# Substitutions in a minibinder against lipid A 3-O-deacylase

A histidine with serines nearby forms a polar patch on the otherwise largely hydrophobic strands at this site on lipid A 3-O-deacylase from Pseudomonadota. A 76-residue minibinder was modelled against it, making contact mainly through helices 2 and 3. Every binding outcome here was judged from predicted structures, so neither structures nor outcomes were measured.

Target sequence: MRATLPFRRLVLAASLLALPVLSQAATRIEVQAGRSYMDSHGANTGFVEAVFAPHAIGNTRLTWSPDVSAGWIDGRKLSQFRGMRYNTSPSVALLAAGARLRTTDESAWYHPVFFSFQVAGTNHTTQALSTHYQFVSTLGLQFDHVTVGVRHISNGSTHKPNRGETMAVVGLGFEI

Starting binder: MTEEIYKEVMEELEELKEMAKEKGDDNSPLIVMIRQLRGIADFVKNNEDLSETEKRFMYKMIKIILKFLKEILENQ

This is the structural model for those sequences.
């Protein structure tokens, strides 16, 4: 009986049908805080992030994990943008979903390194984030109970202004 | 050198972009990831609070991610 290849494809297809984002229980919760910069202007930011079970990528030593977060970026009172269609005054709340990419190679010096990519929705638009859709990219290090990273949020040059938000974050991580 | 590693990052970003175009992925999430990674690299380069050692470490992290993305792209 040679059913291994068709069986794997059936399992993959069933997994895709059963795997709307968040159908799985999260395996890690992170609470993150940091400082976000639009150009040279800083603002406080915070996120809560849920990372789900990892899934192998083909025959590589790489995995992707569904990755959902909610957060905010404080508003900025900058007079130079007062009265413009896009200003800096409102705080921005974000809800984001995507994937966190990691390696399973525990012997590599870069084993803690991760990259995540998410699509987000926002409740306000600003000079930094001029659309209600945004792309969220995080380059970081994940340890058992600590995460550190640099996160960039922008609309991928699809709408101007697009000054972007670039932040340094530190987080506490909890396995659940 | 820090400037040399930065130039390597930029070359590898462009290489990955060309690989994506060759596979017909001009409008893929990968192109957006490349733009976002370029944004992070430029933030690192222009940051006056980061030491040269910290900048080099950040560039090495970016290069690792670019290697991952390249491996994923080649595995399609």
């Amino acid at each position: 009986m040679r059913a291994t290849l068709p069986f794997r494809r059936l399992v993959l297809a069933a997994s895709l049908l059963a795997l709307p984002v968040l159908s799985q229980a999260a395996t890690r919760i992170e609470v993150q805080a940091g400082r976000s910069y639009m150009d040279s202007h800083g603002a406080n930011t915070g996120f809560v992030e849920a990372v789900f079970a990892p899934h192998a990528i083909g025959n590589t030593r790489l995995t992707w994990s569904p990755d959902v977060s909610a957060g905010w970026i404080d508003g900025r009172k900058l007079s130079q943008f007062r009265g413009m269609r896009y200003n800096t005054s409102p705080s921005v709340a974000l809800l984001a979903a995507g994937a966190r990419l990691r390696t399973t190679d525990e012997s590599a010096w870069y084993h803690p390194v991760f990259f995540s990519f998410q699509v987000a929705g926002t409740n306000h638009t600003t000079q930094a984030l001029s659309t209600h859709y945004q792309f969220v990219s995080t380059l970081g290090l994940q340890f058992d109970h600590v995460t550190v990273g640099v996160r960039h949020i922008s609309n991928g040059s699809t709408h101007k202004p697009n000054r972007g938000e670039t932040m340094a974050v530190v987080g506490l991580g909890f396995e659940i | 050198m820090t400037e040399e590693i930065y130039k390597e990052v930029m070359e590898e970003l462009e290489e990955l972009k060309e690989m994506a175009k060759e596979k017909g992925d001009d409008n893929s999430p990968l192109i957006v990831m490349i733009r976002q990674l370029r944004g992070i690299a430029d933030f690192v380069k222009n940051n006056e609070d980061l030491s040269e050692t910290e900048k080099r470490f950040m560039y090495k992290m970016i290069k690792i991610i670019l290697k991952f993305l390249k491996e994923i792209l080649e595995n399609q």

Each variant was made from, and compared with, the best binder so far, called the working design. All substitutions were in the binder.

## 1. K60I and I62M

In helix 3, Lys60 grazed the target's Trp109 and Ile62 packed on its Leu139. Predicted affinity following K60I and I62M turned out much lower. Ile60 packed on Trp109 and Met62 retained Leu139, although the binder's Ile40 lost that leucine. These modest changes did not explain so large a drop.

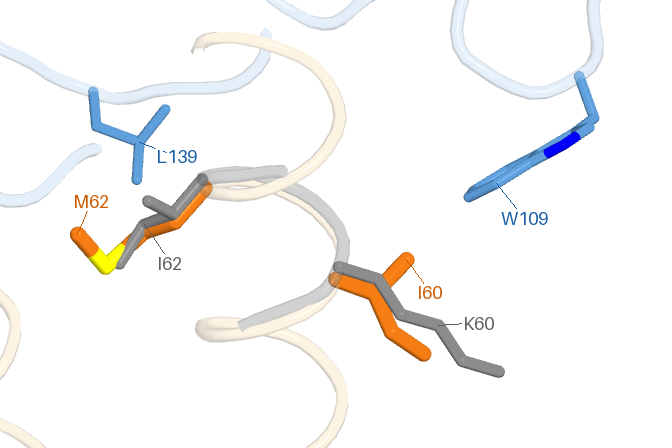
K60I and I62M beside target Trp109 and Leu139, with old side chains gray, new ones orange and target residues blue. The close-ups each come from a single predicted structure, whose polar contacts are dashed; the text goes by what most predictions agree on, which may be fewer bonds.

## 2. I40Q

Ile40, in helix 2, packed on the target's Leu139, Val150 and His152. Computationally, the binder carrying I40Q bound far less favorably than the working design. It had no reliable pose, probably because a polar amide is poorly suited to burial against leucine and valine.

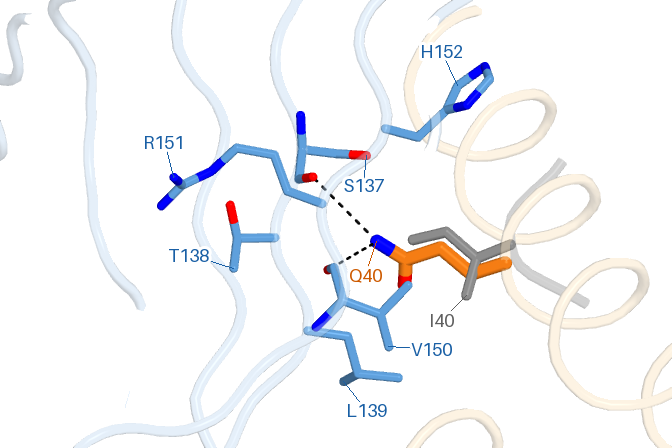
I40Q near target Leu139, Val150 and His152.

## 3. M33Q, Q36N and E71D

In helix 2, Met33 lay on the target's Phe115 and Phe117, while Gln36 hydrogen-bonded to its Ser154 and the backbone of Phe135 and His152. Glu71, in helix 3, touched target Thr60. With these substitutions in place, the binder was predicted to fall far behind the working design. Its placement was uncertain. Asparagine may have been too short for the hydrogen bonds, or glutamine too polar for the aromatic rings.

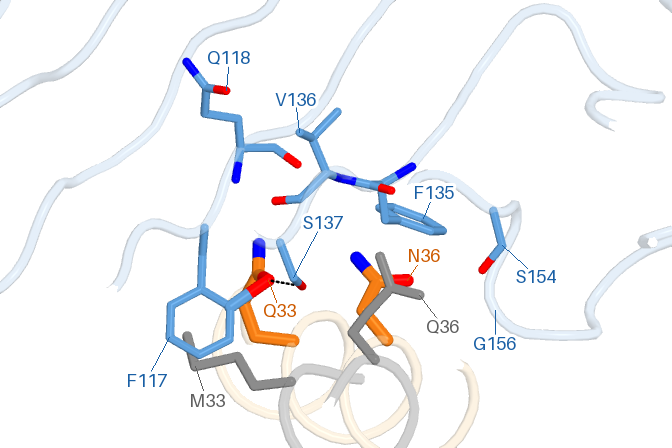
Q36N and M33Q near target Phe117, Phe135, Ser137 and Ser154.

## 4. M61K and I64T

In helix 3, Met61 covered the target's Val113, Leu139, Gly140 and Leu141, and Ile64 met its Trp109 and Tyr110. This variant was expected to bind much less tightly than the working design. No dependable pose emerged. Both substitutions brought polarity to a hydrophobic surface, and burying a lysine would plausibly be costly.

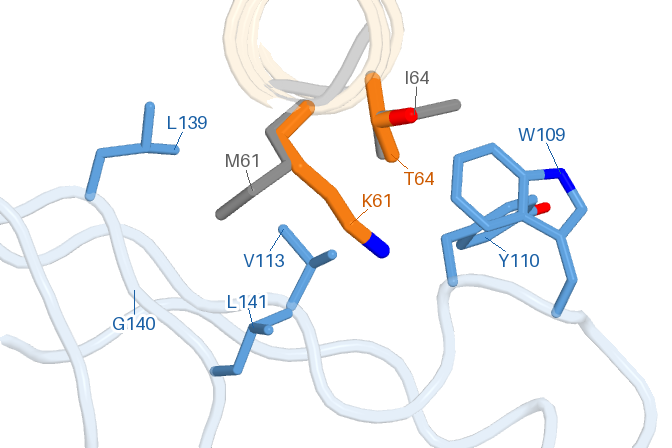
M61K and I64T laid onto the earlier design's pose, near target Trp109, Tyr110, Leu139 and Leu141.

## 5. E54T

Glu54, in helix 3, had no steady contact with the target. E54T strengthened predicted binding and was carried forward. Thr54 made no steady contact either, but the binder's Phe57 gained packing on target Trp109. The benefit was presumably indirect, perhaps a small adjustment of the helix.

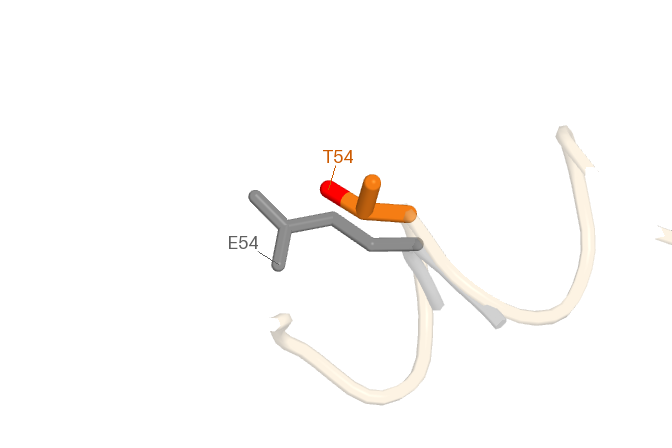
E54T, with no target residue close enough to be drawn.

## 6. M58L and I72L

Along helix 3, Met58 packed on the target's Val150, and Ile72 on its Ile57, Leu62 and Leu101. Modelled affinity following M58L and I72L was about unchanged, and neither was kept. Leu58 only brushed Leu139 and Val150, while Leu72 retained the old partners and added target Phe7. Small gains and losses in hydrophobic packing may have cancelled.

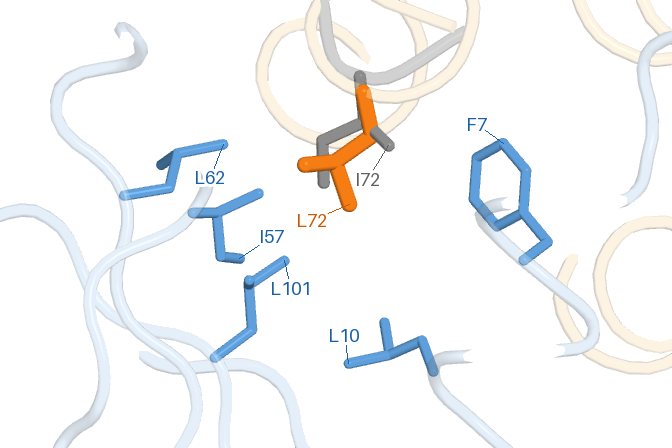
I72L among target Phe7, Ile57, Leu62 and Leu101.

## 7. I40L, F43M and I64A

Ile40 sat on the target's Leu139, Val150 and His152, Phe43 on its Tyr37, Val150 and Thr166, and Ile64 on its Trp109 and Tyr110. The binder carrying all three substitutions compared very unfavorably with the working design in predicted binding. It could not be placed with confidence. All the replacements were nonpolar, suggesting that shape or size also mattered somewhere in this set.

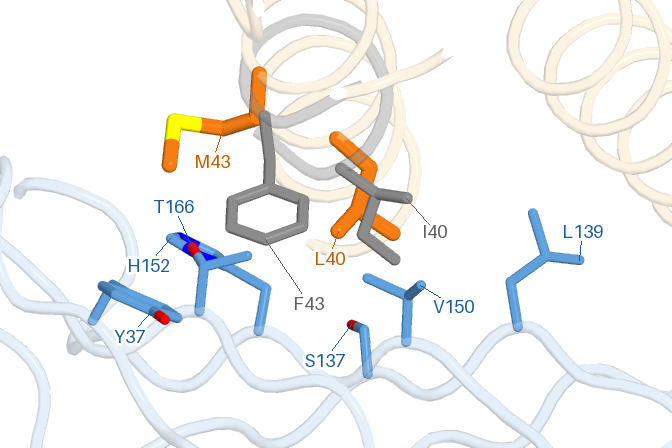
I40L and F43M near target Tyr37, Leu139, Val150 and His152.

## 8. F43M

This variant changed only Phe43, the helix 2 ring against the target's Tyr37, Val150 and Thr166. With F43M in place, the modelled binder greatly underperformed the working design. Met43 kept only Thr166, and the binder's Gln36 and Ile40 lost packing on His152 and Val150, respectively. A flexible chain apparently could not replace the broad ring, which could be enough to account for variant 7.

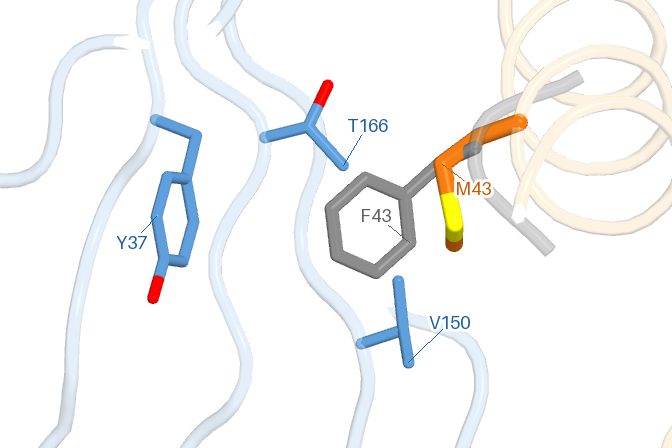
F43M beside target Tyr37, Val150 and Thr166.

## 9. M33I, F68I and E71S

Met33 contacted the target's Phe115 and Phe117, and Glu71 its Thr60. Phe68, in helix 3, nestled among target Leu62, Leu101, Thr103 and Tyr110. The variant was predicted to bind far less tightly than the working design. No trustworthy pose was found. Branched isoleucine may have fitted poorly at 33 or 68, but the three effects could not be separated.

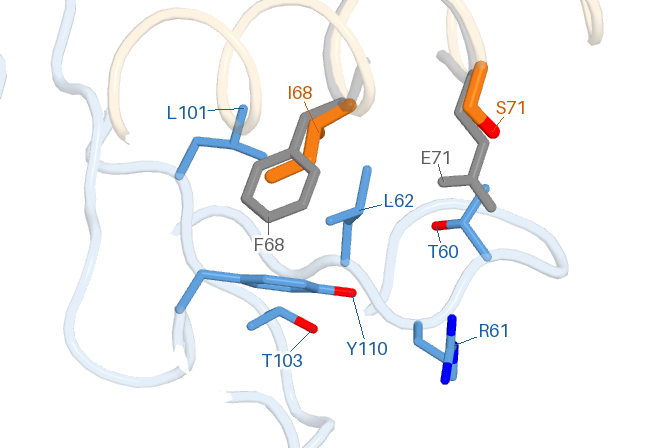
F68I and E71S laid onto the earlier design's pose, near target Thr60, Leu62, Leu101 and Tyr110.

## 10. Q36Y and I65Y

Gln36 hydrogen-bonded within the target's polar patch around His152, while Ile65, in helix 3, packed on its Val113, Phe115 and Leu139. Q36Y and I65Y together sharply weakened computed binding. The pose became uncertain. Either tyrosine could have crowded the interface, and Tyr36 was unlikely to reproduce the amide's hydrogen bonds.

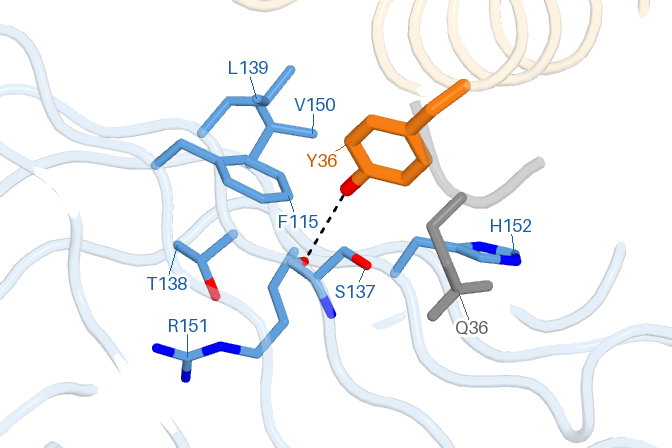
Q36Y near target Phe115, Ser137, Leu139 and His152.

## 11. V32I and I65A

Val32, in helix 2, rested on the target's Phe117 and Phe135, and Ile65 on its Val113, Phe115 and Leu139. Predicted affinity following V32I and I65A turned out higher, and both joined the working design. Ile32 kept both rings, whereas Ala65 touched only Phe115. The binder's Ile64 and Leu69 picked up Val113 and Phe115, respectively, though some packing elsewhere was lost. Alanine may have let helix 3 settle, or isoleucine may have covered the rings better.

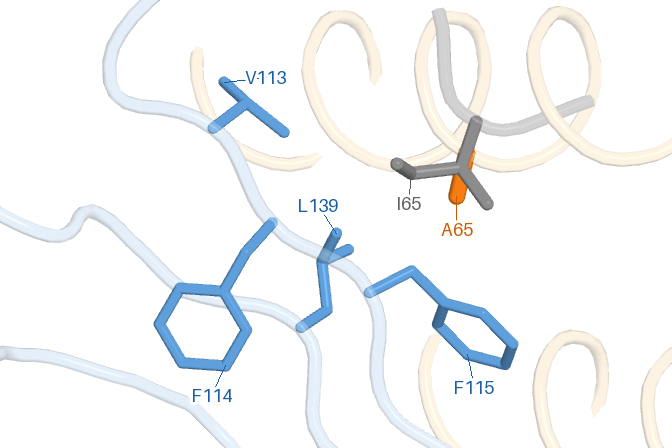
I65A beside target Val113, Phe115 and Leu139.

## 12. M33F, I64K and F68D

Met33 lay on the target's Phe115 and Phe117, Ile64 on its Trp109, Tyr110 and Val113, and Phe68 on its Leu62, Leu101, Thr103 and Tyr110. Computationally, this binder bound much less favorably than the working design. Phe33 added target Ser137, but Lys64 retained only Tyr110, and Asp68 sat against Leu62 and Phe115. Charges on this hydrophobic surface were the likeliest cause.

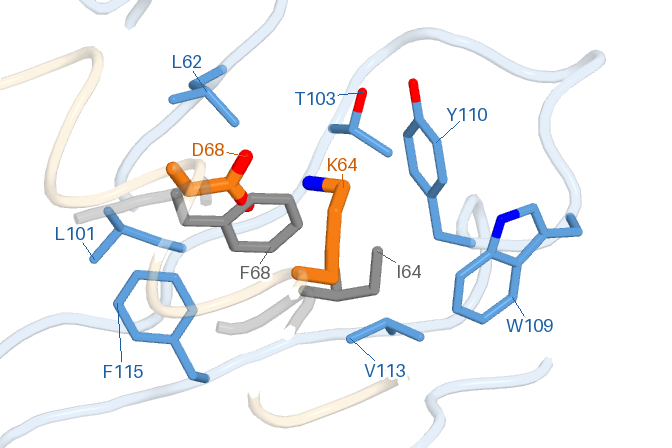
F68D and I64K near target Leu62, Trp109, Tyr110 and Phe115.

## 13. Q36F, I64V and E71W

Gln36 now hydrogen-bonded to the target's Ser137 as well as its earlier partners. Ile64 touched target Trp109, Tyr110 and Val113, and Glu71 touched Leu62. With these substitutions in place, the binder was expected to trail the working design badly. It lacked a credible pose. Phenylalanine's side chain cannot make glutamine's hydrogen bonds, a plausible cause, though the bulky tryptophan may have contributed.

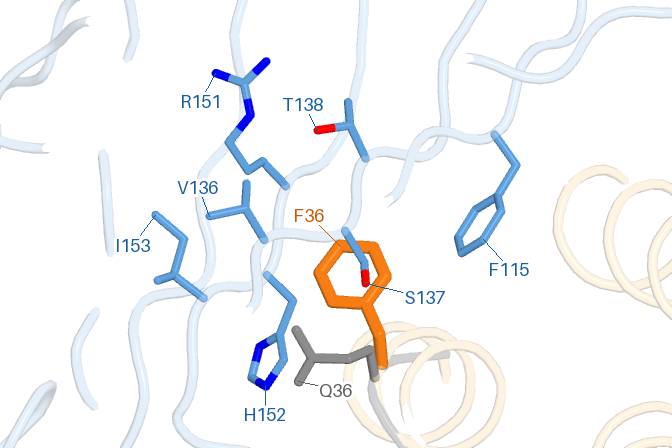
Q36F laid onto the earlier design's pose, near target Phe115, Ser137 and His152.

## 14. G39D, I62T and F68M

Gly39, in helix 2, scarcely reached the target's His152. Ile62 packed on its Leu139, and Phe68 on its Leu62, Leu101, Thr103 and Tyr110. This variant was predicted to bind more tightly and became the working design. Asp39 hydrogen-bonded to His152, Thr62 only grazed Leu139, and Met68 packed on Leu62, Leu101 and Arg102. The binder's Gln36 traded its backbone partner His152 for Ser137, and its Ile40 gained Ser137 and Leu139. Pairing a carboxylate with histidine plausibly helped, but no substitution was tested alone.

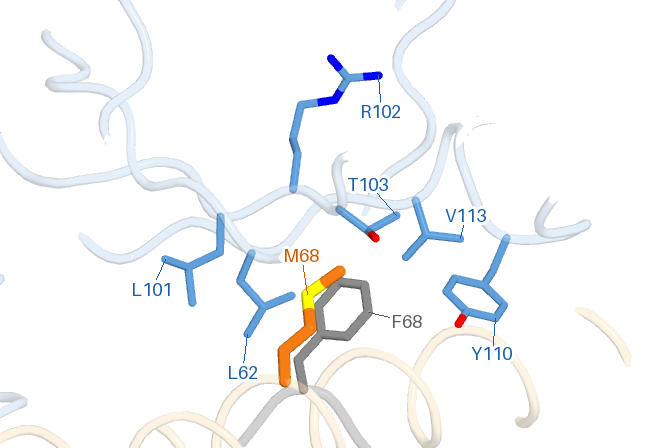
F68M among target Leu62, Leu101, Arg102 and Tyr110.

## 15. I64V

Ile64 packed on the target's Trp109, Tyr110 and Val113. I64V left predicted binding essentially as it was and was not adopted. Valine kept the same partners, so a slightly smaller hydrophobic side chain seemed sufficient. This pointed toward the other substitutions as the problem in variant 13.

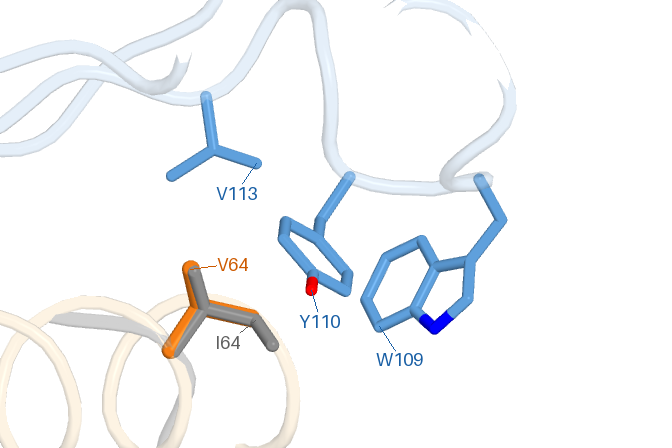
I64V against target Trp109, Tyr110 and Val113.

## 16. I5L and M33A

Ile5, in helix 1, had no consistent target contact, while Met33 reached the target's Phe7, Phe115 and Phe117. Computed affinity following I5L and M33A was about the same, so the working design stood. Leu5 remained off the interface, and Ala33 kept Phe115 and Phe117 but lost Phe7. Methionine's length thus appeared dispensable here.

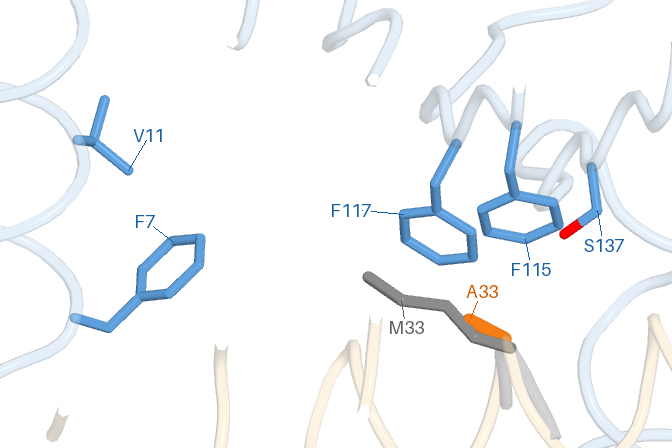
M33A near target Phe7, Phe115 and Phe117.

## 17. L30I, R35K and Q36Y

In helix 2, Leu30 packed on the target's Phe7 and Arg35 hydrogen-bonded to its Gly156 backbone. Gln36 bonded to target Ser137, Ser154 and the backbone of Phe135 and Ser137. The binder carrying these substitutions was predicted to bind far less favorably than the working design. The pose shifted, Ile30 lost Phe7, and Lys35 bonded to target Ser157. Tyr36 bonded to Ser154 and Gly156, while the binder's Ile40 and Phe43 lost packing. The larger ring may have displaced helix 2 despite forming hydrogen bonds of its own.

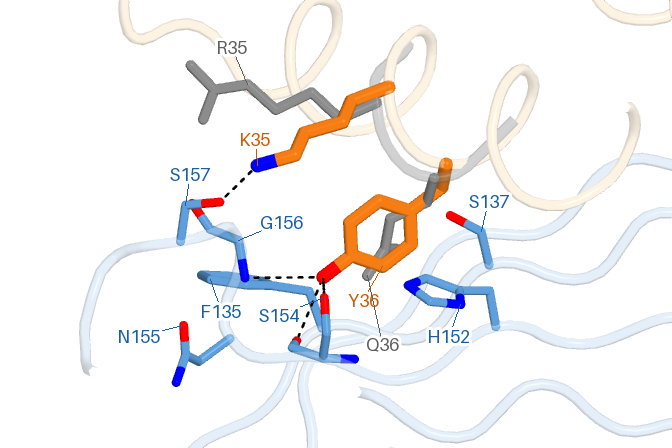
Q36Y and R35K near target Phe135, His152, Ser154 and Ser157.

## Final design

The best design was variant 14, carrying V32I, G39D, E54T, I62T, I65A and F68M. Its modelled interface was confident, and its predicted binding was far better than the starting binder's.

Final binder: MTEEIYKEVMEELEELKEMAKEKGDDNSPLIIMIRQLRDIADFVKNNEDLSETTKRFMYKMTKIALKMLKEILENQ

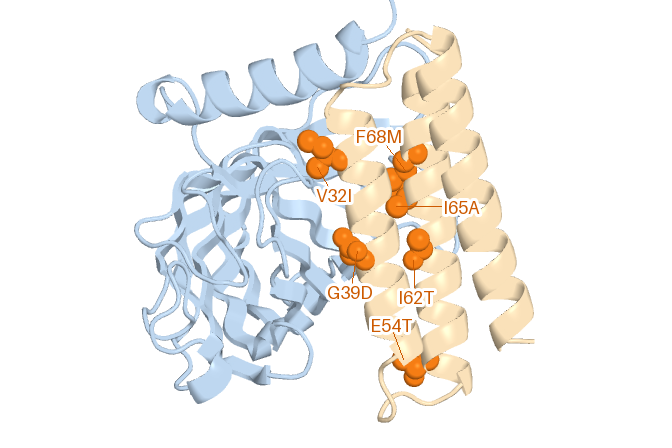
The final complex, with the target pale blue, the binder pale orange and side chains that differ from the start as orange spheres.

## What the target favored

The predictions favored a hydrophobic binder face with well-placed polar groups at the target's Ser137, His152 and Ser154. Gln36 supplied hydrogen bonds there, and every variant replacing it fared much worse, although each had other substitutions. Asp39, part of an improving set, added a bond to His152. The clearest evidence, from single substitutions, supported keeping hydrophobic Ile40 against target Leu139 and Val150, and aromatic Phe43 against target Tyr37.

Elsewhere on the binder, the models favored nonpolar side chains: isoleucine at 32, methionine at 61 and 68, and isoleucine or valine at 64. Alanine was tolerated at 33 and accompanied a gain at 65, and threonine at 54 helped without steady contact. The predictions argued against glutamine at 40 and methionine at 43 and, less directly, against rings at 36 and charges at 61, 64 or 68.